Q: How does a binder cover a row of greasy helical side chains while also suiting the charged groups around them? That is the problem at this site on a Staphylococcus transcriptional regulator, a SarA/SarZ/Rot-like helix-turn-helix domain-containing protein.

The target sequence is: MTDENKAQLLKIYKKYNRVMSYIENKYKLTMNDIAILEIIQQNCRQQNMLMQPFLKIATTELDLSRTKVLASIRRLINQDRVSKLRSTKDERKVFLSMTEENNTKYQTLLDEIEAQVD

The starting design, an 86-residue minibinder, is: SERRASASAARDARALIRILRSLRDDTPATREALRVAEGYARVLETGLVGKEVIVFAQMFVALLALHILRVRARQARRRAGGGGRQ

Backbone model:
């Protein structure tokens, strides 16, 4: 590899590694967490979704274990980025929802990530 | 602006594609990384993508840079004789 290619690779790596470090330090979120949040936004914004169908979608689309997806969902709920609802008629049914407040936080997060790449 | 961020991410993706190709790594992982990187570069170059696409592309560029570093490390180990079978 030429010296110019090494310098360019490291310059680009540092530029985007700063974004990854910023997300981890400020928000305590991984890239998988953000990907799961996007899937939630696509599926749970206009309607609530049962947890089991959601887990099937997320594990398939991201090639992640159920355990990793569940851990991510817990973090997102703890940070008020996603809402968990239990059915009043059947408490065994758990739904995921993205409220307007949750979605506003997501749009703000995307804005901040985009701005950090400069 | 989204157009500026999109163009910047596309340029960086194209630079990394060129660098990765120059390493001549013929593994399934590299072929897939190049396919995905080329797809992102084309879409970003349109300037018609939303913030989520830009952010995921930016995150992918970081992963692509890490992949290139891993390919370099593997090639250095092979040159140092780490796999000495005939």
């Amino acid at each position: 590899m030429t010296d110019e290619n090494k310098a360019q690779l490291l310059k680009i790596y540092k530029k985007y590694n700063r974004v990854m470090s910023y997300i981890e330090n400020k928000y305590k979120l991984t890239m998988n967490d953000i990907a799961i949040l996007e899937i939630i936004q696509q599926n749970c914004r206009q309607q609530n979704m049962l947890m089991q169908p959601f887990l099937k979608i997320a594990t398939t689309e991201l090639d992640l274990s159920r355990t990793k997806v569940l851990a991510s969902i817990r973090r997102l709920i703890n940070q008020d980025r996603v809402s968990k609802l239990r059915s009043t008629k059947d408490e065994r049914k758990v739904f995921l929802s993205m409220t307007e407040e949750n979605n506003t936080k997501y749009q703000t997060l995307l804005d901040e990530i985009e701005a950090q790449v400069d | 602006s989204e157009r500026r961020a999109s163009a910047s991410a596309a340029r960086d993706a194209r630079a990394l594609i060129r660098i990765l190709r120059s390493l001549r790594d013929d593994t399934p992982a590299t072929r897939e990384a190049l396919r995905v990187a080329e797809g992102y570069a084309r879409v970003l170059e349109t300037g018609l993508v939303g913030k989520e696409v830009i952010v995921f592309a930016q995150m992918f560029v970081a992963l692509l840079a890490l992949h290139i570093l891993r390919v370099r490390a593997r090639q250095a180990r092979r040159r140092a004789g780490g796999g000495g079978r005939q």

A: It lays its first and third helices against the target's leucines, isoleucines and tyrosines, with lysines and acidic residues close by. All structures and binding effects here are computed, not measured, and may be mistaken. Each variant is compared with the baseline, the best design up to that point.

Q: What is the predicted effect of leucine in place of the binder's Ala65?

A: Decline, and a large one. Ala65, on the third helix, rests against the target's Tyr13, and the leucine variant has no reliable bound pose. There is probably room for a methyl group here but not for a branched chain.

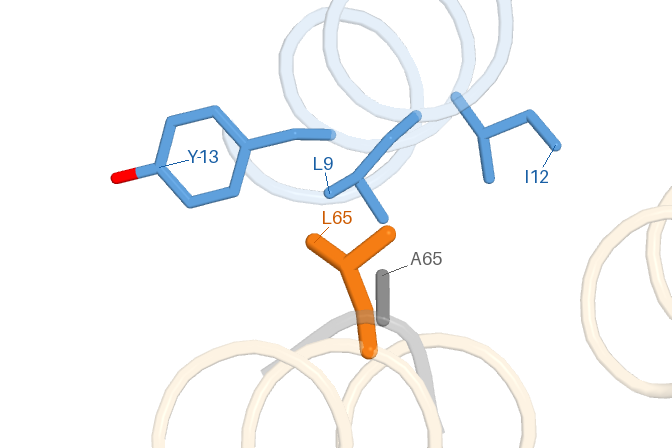
Leucine (orange) in place of the binder's Ala65 (gray), with target residues Leu9, Ile12 and Tyr13 in blue. Here and below, any dashes link polar atoms that lie close in one sampled model; the text follows the consensus of the predictions, so the two can differ.

Q: Tighter or looser binding with tyrosine in place of the binder's Phe56?

A: Much looser, by prediction. The phenylalanine ring lies against the target's Ile34, Ala35 and Glu38, whereas the variant cannot be placed with confidence. The added hydroxyl may crowd this patch or be buried without a suitable partner.

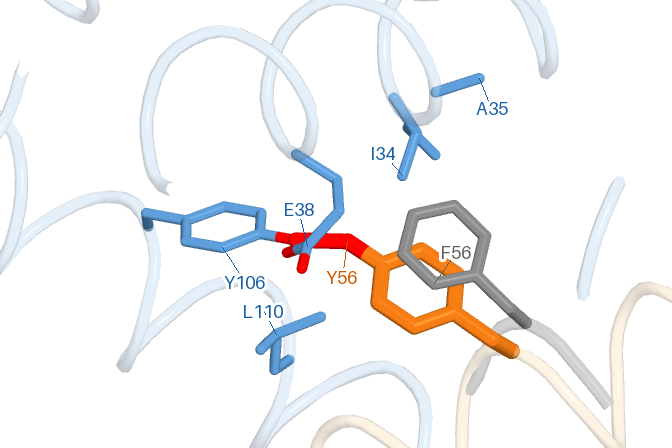
Tyrosine in place of the binder's Phe56, with target residues Ile34, Ala35 and Glu38.

Q: Does phenylalanine in place of Leu23 make a better or a worse binder?

A: A worse one, as modelled. Leu23, on the binder's first helix, meets Met1 at the very start of the target chain. The variant's pose is uncertain, so a poor fit of the rigid ring is only a guess.

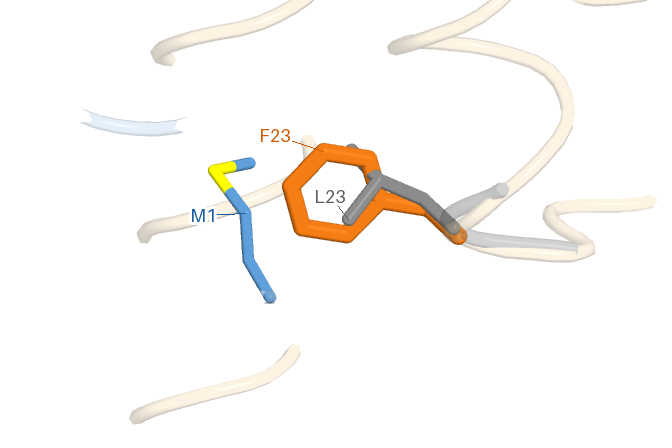
Phenylalanine in place of the binder's Leu23, laid onto the baseline's pose, with the target's Met1.

Q: Does glutamate in place of Ile54 make the binder stick better?

A: No, predicted binding is far worse. Ile54, on the third helix, only grazes the target's Glu114, and no convincing complex emerges with glutamate. Setting one carboxylate beside another probably turns a marginal contact into a repulsion.

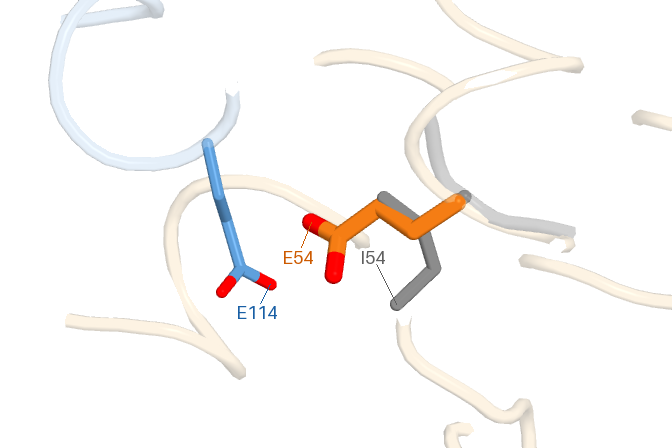
Glutamate in place of the binder's Ile54, with the target's Glu114.

Q: Should I expect alanine in place of the binder's Ser22 to leave binding intact, or change it?

A: Expect it to stay intact. This first-helix serine just brushes the target's Asn5, and alanine makes no lasting contact, so little seems to be at stake. The baseline keeps serine.

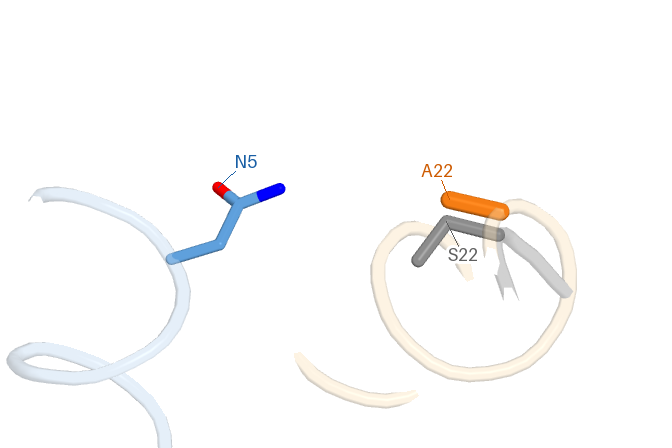
Alanine in place of the binder's Ser22, with the target's Asn5.

Q: What verdict describes the effect of tyrosine in place of the binder's Lys51?

A: Decline, predicted to be steep. Lys51, on the third helix, forms a salt bridge with the target's Asp111. Neutral tyrosine cannot supply that pairing, which may be why the variant finds no dependable pose.

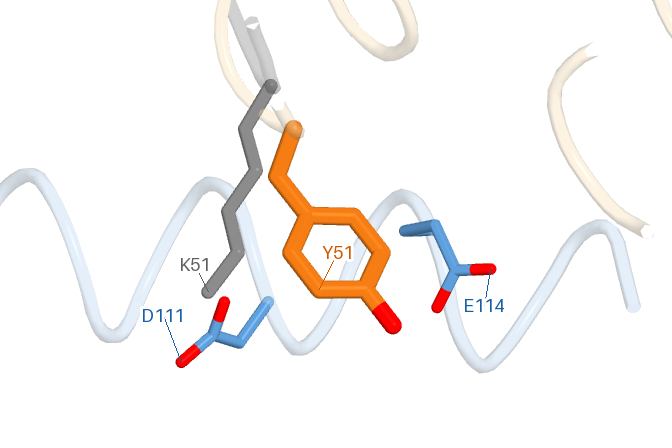
Tyrosine in place of the binder's Lys51, with target residues Asp111 and Glu114.

Q: Is binding tighter or looser with methionine in place of the binder's Ile19?

A: Neither, really, in the prediction. From the first helix, isoleucine touches the target's Met1, Asn5 and Leu9, while methionine trades Asn5 for Gln8. The binder's Ile54 gains contact with the target's Glu114, but its Ala15, Leu16 and Met59 each lose some packing. These shifts seem to cancel, and isoleucine stays.

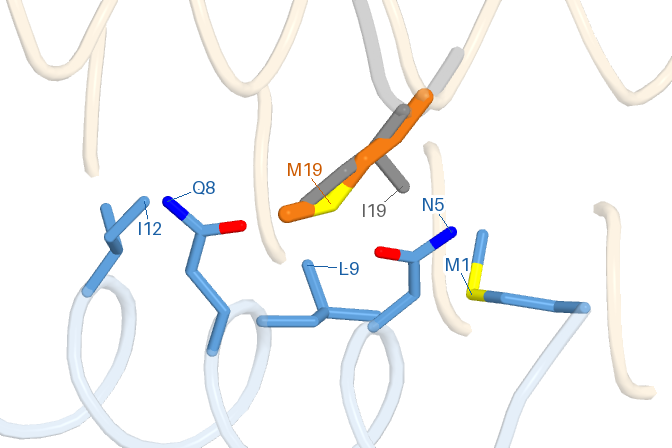
Methionine in place of the binder's Ile19, with target residues Met1, Asn5, Gln8 and Leu9.

Q: Is the binder better or worse with glutamate in place of its Asp12?

A: It is predicted to be far worse. Asp12, on the first helix, nestles against the target's Ile12 and Tyr16, forms a salt bridge with Lys15 and hydrogen-bonds to Tyr16. Glutamate keeps the charge, yet leaves the pose in doubt. Its extra methylene probably carries the carboxylate past the spot where both polar partners can be reached.

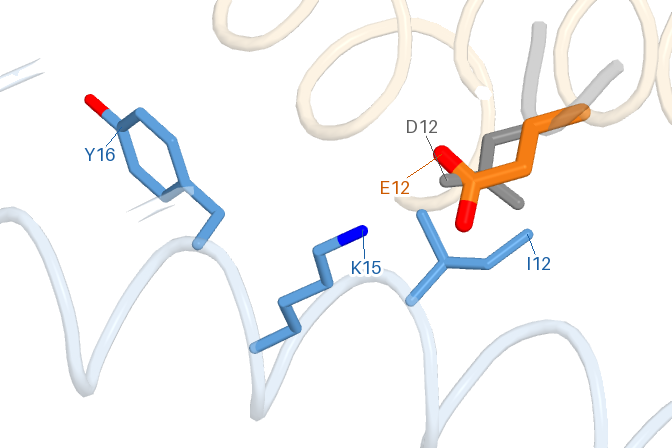
Glutamate in place of the binder's Asp12, with target residues Ile12, Lys15 and Tyr16.

Q: Does the binder hold on better with tryptophan in place of its Ile68?

A: No, modelled binding falls sharply. Ile68, on the third helix, sits against the target's Leu9, and with tryptophan there is no trustworthy arrangement of the two proteins. Both side chains are hydrophobic, so the indole's size is the likely trouble.

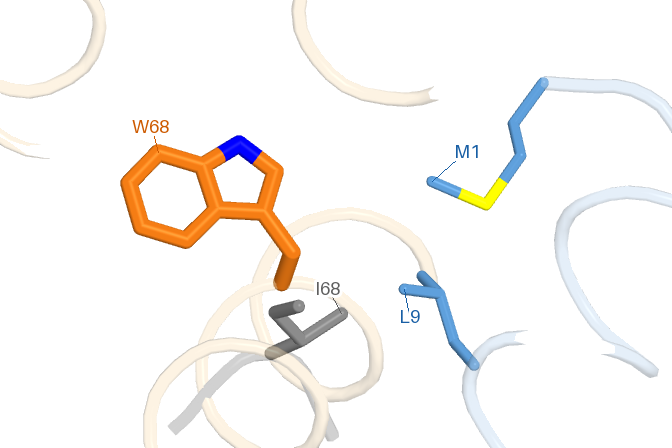
Tryptophan in place of the binder's Ile68, with target residues Met1 and Leu9.

Q: Would threonine in place of the binder's Ser8 preserve binding or alter it?

A: Preserve it, according to the prediction. Ser8, on the first helix, hydrogen-bonds to the target's Lys15, while threonine only skims Lys15 and Tyr16. A hydrogen bond appears between the binder's Lys51 and the target's Gln107, perhaps compensating. The substitution is not carried forward.

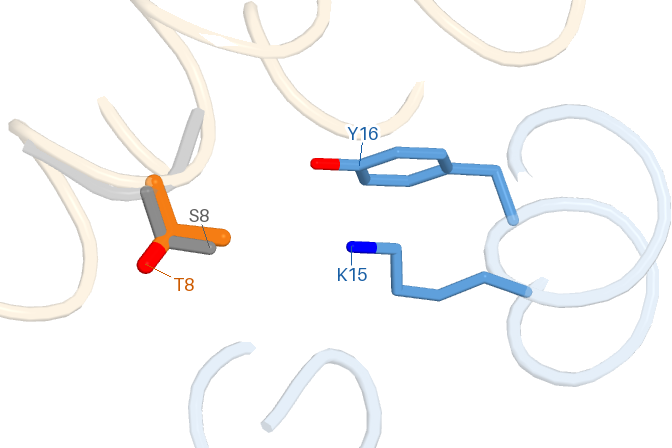
Threonine in place of the binder's Ser8, with target residues Lys15 and Tyr16.

Q: What consequence does leucine in place of the binder's Gln58 have?

A: None to speak of is predicted. Either side chain reaches from the third helix to the target's Tyr16 and Val117, suggesting that the amide is dispensable. New contacts from the binder's Glu2 to the target's Glu114, and from its Lys51 to the target's Gln107, bring no clear benefit, and glutamine remains.

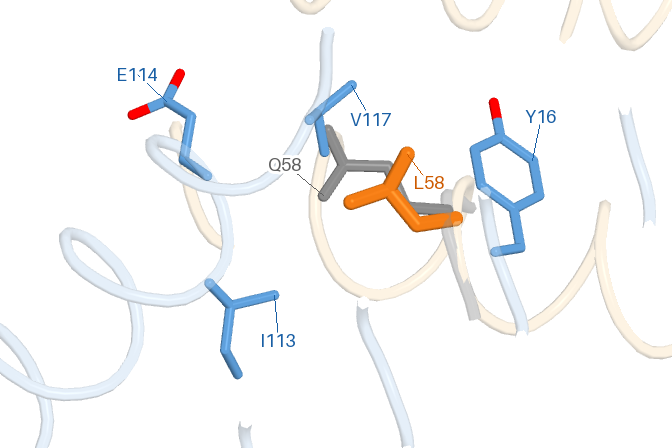
Leucine in place of the binder's Gln58, with target residues Tyr16 and Val117.

Q: Tighter or looser with glutamate in place of the binder's Lys51?

A: Far looser, as computed. Lysine's salt bridge to the target's Asp111 is no longer possible, and the variant has no well-defined pose. Like tyrosine, glutamate removes the positive charge, and it probably adds repulsion from this acidic stretch of the target.

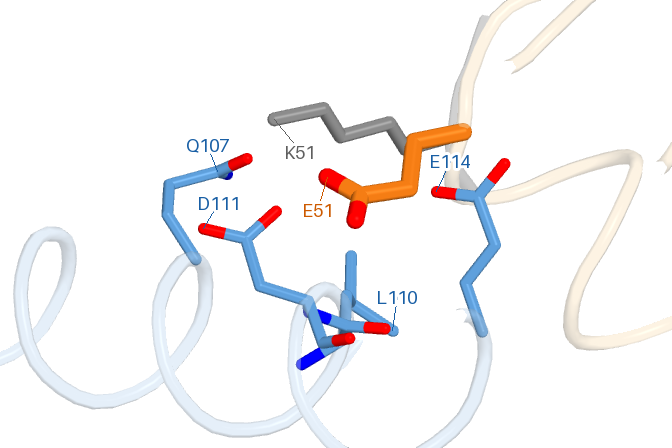
Glutamate in place of the binder's Lys51, with target residues Gln107, Asp111 and Glu114.

Q: Does leucine in place of the binder's Ala9 give a better or a worse design?

A: A far better one by prediction, and it becomes the baseline. Alanine, on the first helix, scarcely reaches the target's Tyr16, whereas leucine presses against both Tyr16 and Val117, probably filling a hydrophobic gap. Elsewhere, the binder's Arg4 gains a salt bridge to the target's Asp118, its Lys51 a hydrogen bond to Gln107 and its Glu2 contact with Glu114, while its Met59 leaves the target's Ile34.

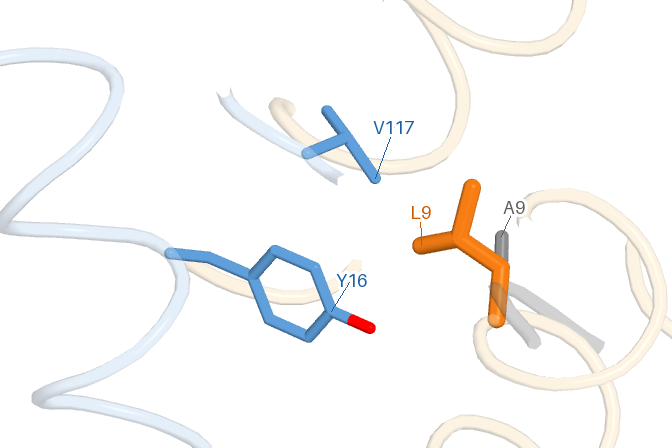
Leucine in place of the binder's Ala9, with target residues Tyr16 and Val117.

Q: Does arginine in place of the binder's Lys51 make this baseline stick better?

A: No, it makes predicted binding much worse. Arginine retains the salt bridge to the target's Asp111 and the hydrogen bond to Gln107, but loses lysine's packing against Leu110, while the binder's Glu52 and Ala62 gain contacts. That hardly explains so large a drop. Together with tyrosine and glutamate, it suggests that lysine's shape matters as well as its charge.

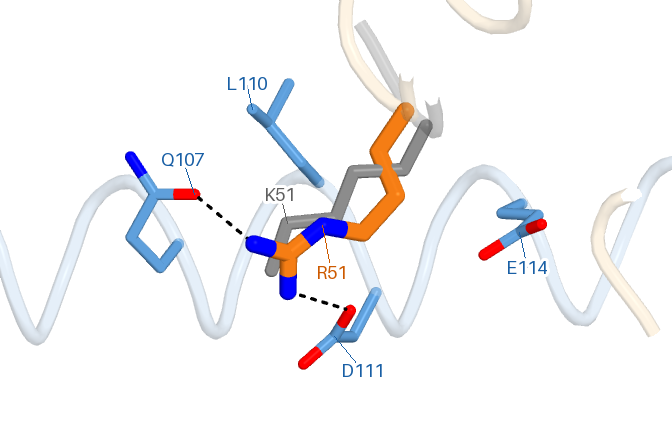
Arginine in place of the binder's Lys51, with target residues Gln107, Leu110 and Asp111.

Q: Should alanine in place of the binder's Arg72 leave binding as it is, or change it?

A: Change it for the better, the prediction says, and alanine joins Leu9 in the baseline. Arg72, on the third helix, lies against the target's Met1 and Lys6, bringing two positive charges together. Alanine has only a glancing contact with Met1, and the binder's Ala15 loses touch with the target's Gln8. Relief from repulsion apparently outweighs the lost packing.

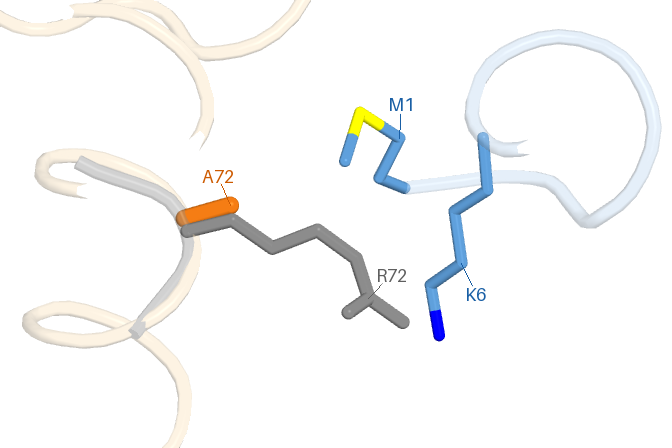
Alanine in place of the binder's Arg72, with target residues Met1 and Lys6.

Q: How would you sum up histidine in place of the binder's Leu16?

A: As a predicted decline. Both side chains reach from the first helix to the target's Leu9 and Ile12, so the contacts alone do not explain it. A polar imidazole is plausibly a poorer partner for these aliphatic groups.

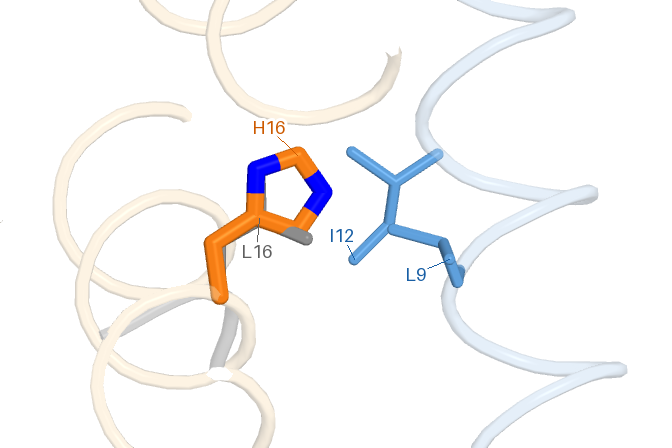
Histidine in place of the binder's Leu16, with target residues Leu9 and Ile12.

Q: Does tyrosine in place of the binder's Asp12 tighten or loosen binding?

A: It is expected to loosen it greatly. Aspartate's links to the target's Lys15 and Tyr16 give way to a complex too uncertain to interpret. With glutamate also faring badly, the position seems to need a side chain that is both short and acidic.

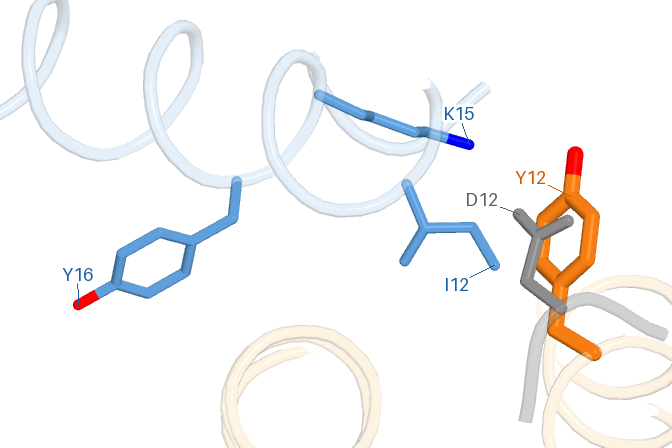
Tyrosine in place of the binder's Asp12, with target residues Ile12, Lys15 and Tyr16.

Q: A better or a worse binder with arginine in place of its Glu2?

A: A better one, as modelled, and the substitution enters the baseline. At the start of the first helix, Glu2 sits against the like-charged Glu114 of the target. Arginine keeps the contact and forms a salt bridge, so the gain probably comes from turning repulsion into attraction.

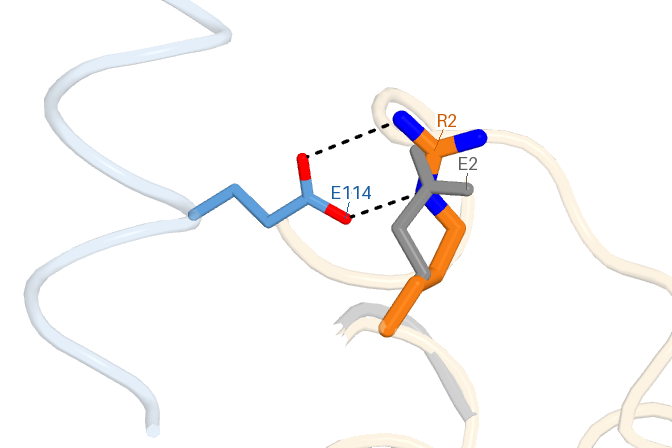
Arginine in place of the binder's Glu2, with the target's Glu114.

Q: Does tyrosine in place of the binder's Leu9 help it stick?

A: No, computed binding is far worse. In this baseline leucine rests on the target's Tyr16, and tyrosine reaches Val117 too. The binder's Met59 regains the target's Ile34, but its Ile54, Gln58 and Leu69 lose the target's Glu114, Val117 and Leu10, respectively. The ring may overfill a space that alanine underfills, disturbing the third helix.

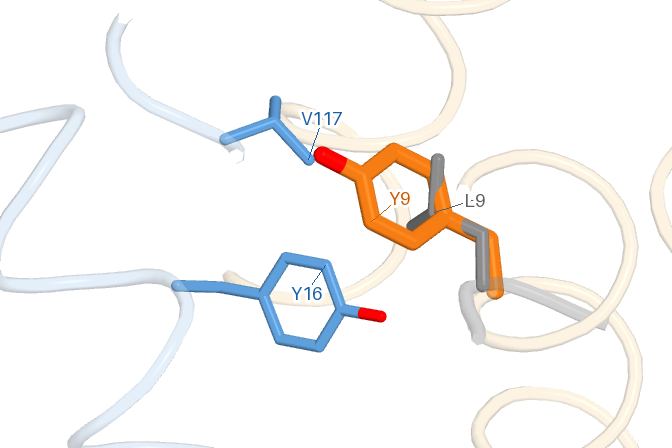
Tyrosine in place of the binder's Leu9, with target residues Tyr16 and Val117.

Q: Which design ranks highest overall?

A: The one with leucine in place of Ala9, alanine in place of Arg72 and arginine in place of Glu2. It is predicted to bind far better than the start, and its interface is modelled with confidence.

Its sequence is: SRRRASASLARDARALIRILRSLRDDTPATREALRVAEGYARVLETGLVGKEVIVFAQMFVALLALHILRVAARQARRRAGGGGRQ

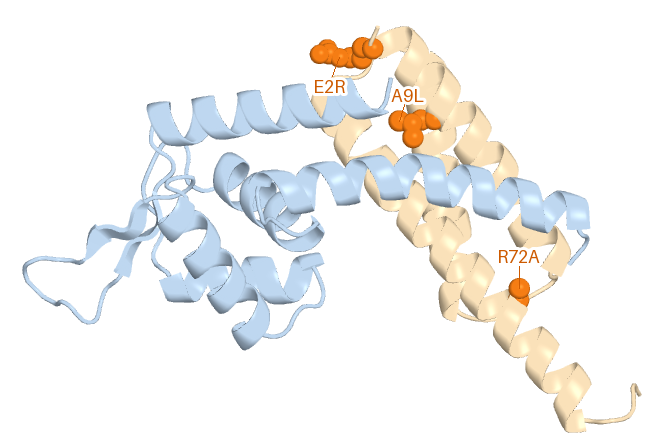
The final complex, with the target in pale blue, the binder in pale orange and the side chains that differ from the start as orange spheres.

Q: What does this target want from a binder?

A: The predictions favor closely sized side chains around the target's Tyr16: leucine at binder position 9, and aspartate at 12, where it also pairs with the target's Lys15. They favor keeping the binder's nonpolar Leu16 and Ile68 on the target's Leu9, its Leu23 on Met1, its small Ala65 against Tyr13 and its Phe56 over Ile34 and Ala35. Binder positions 8, 19, 22 and 58 each tolerate the one alternative tried.

Among the charges, they favor the binder's Lys51 facing the target's Asp111, its Arg2 facing Glu114 and its neutral Ala72 in place of a positive charge beside Lys6. They weigh against like charges across the interface, polar groups on greasy patches and extra bulk where the fit already looks close. At binder positions 12, 51 and 56, even a conservative substitution carries a large predicted cost.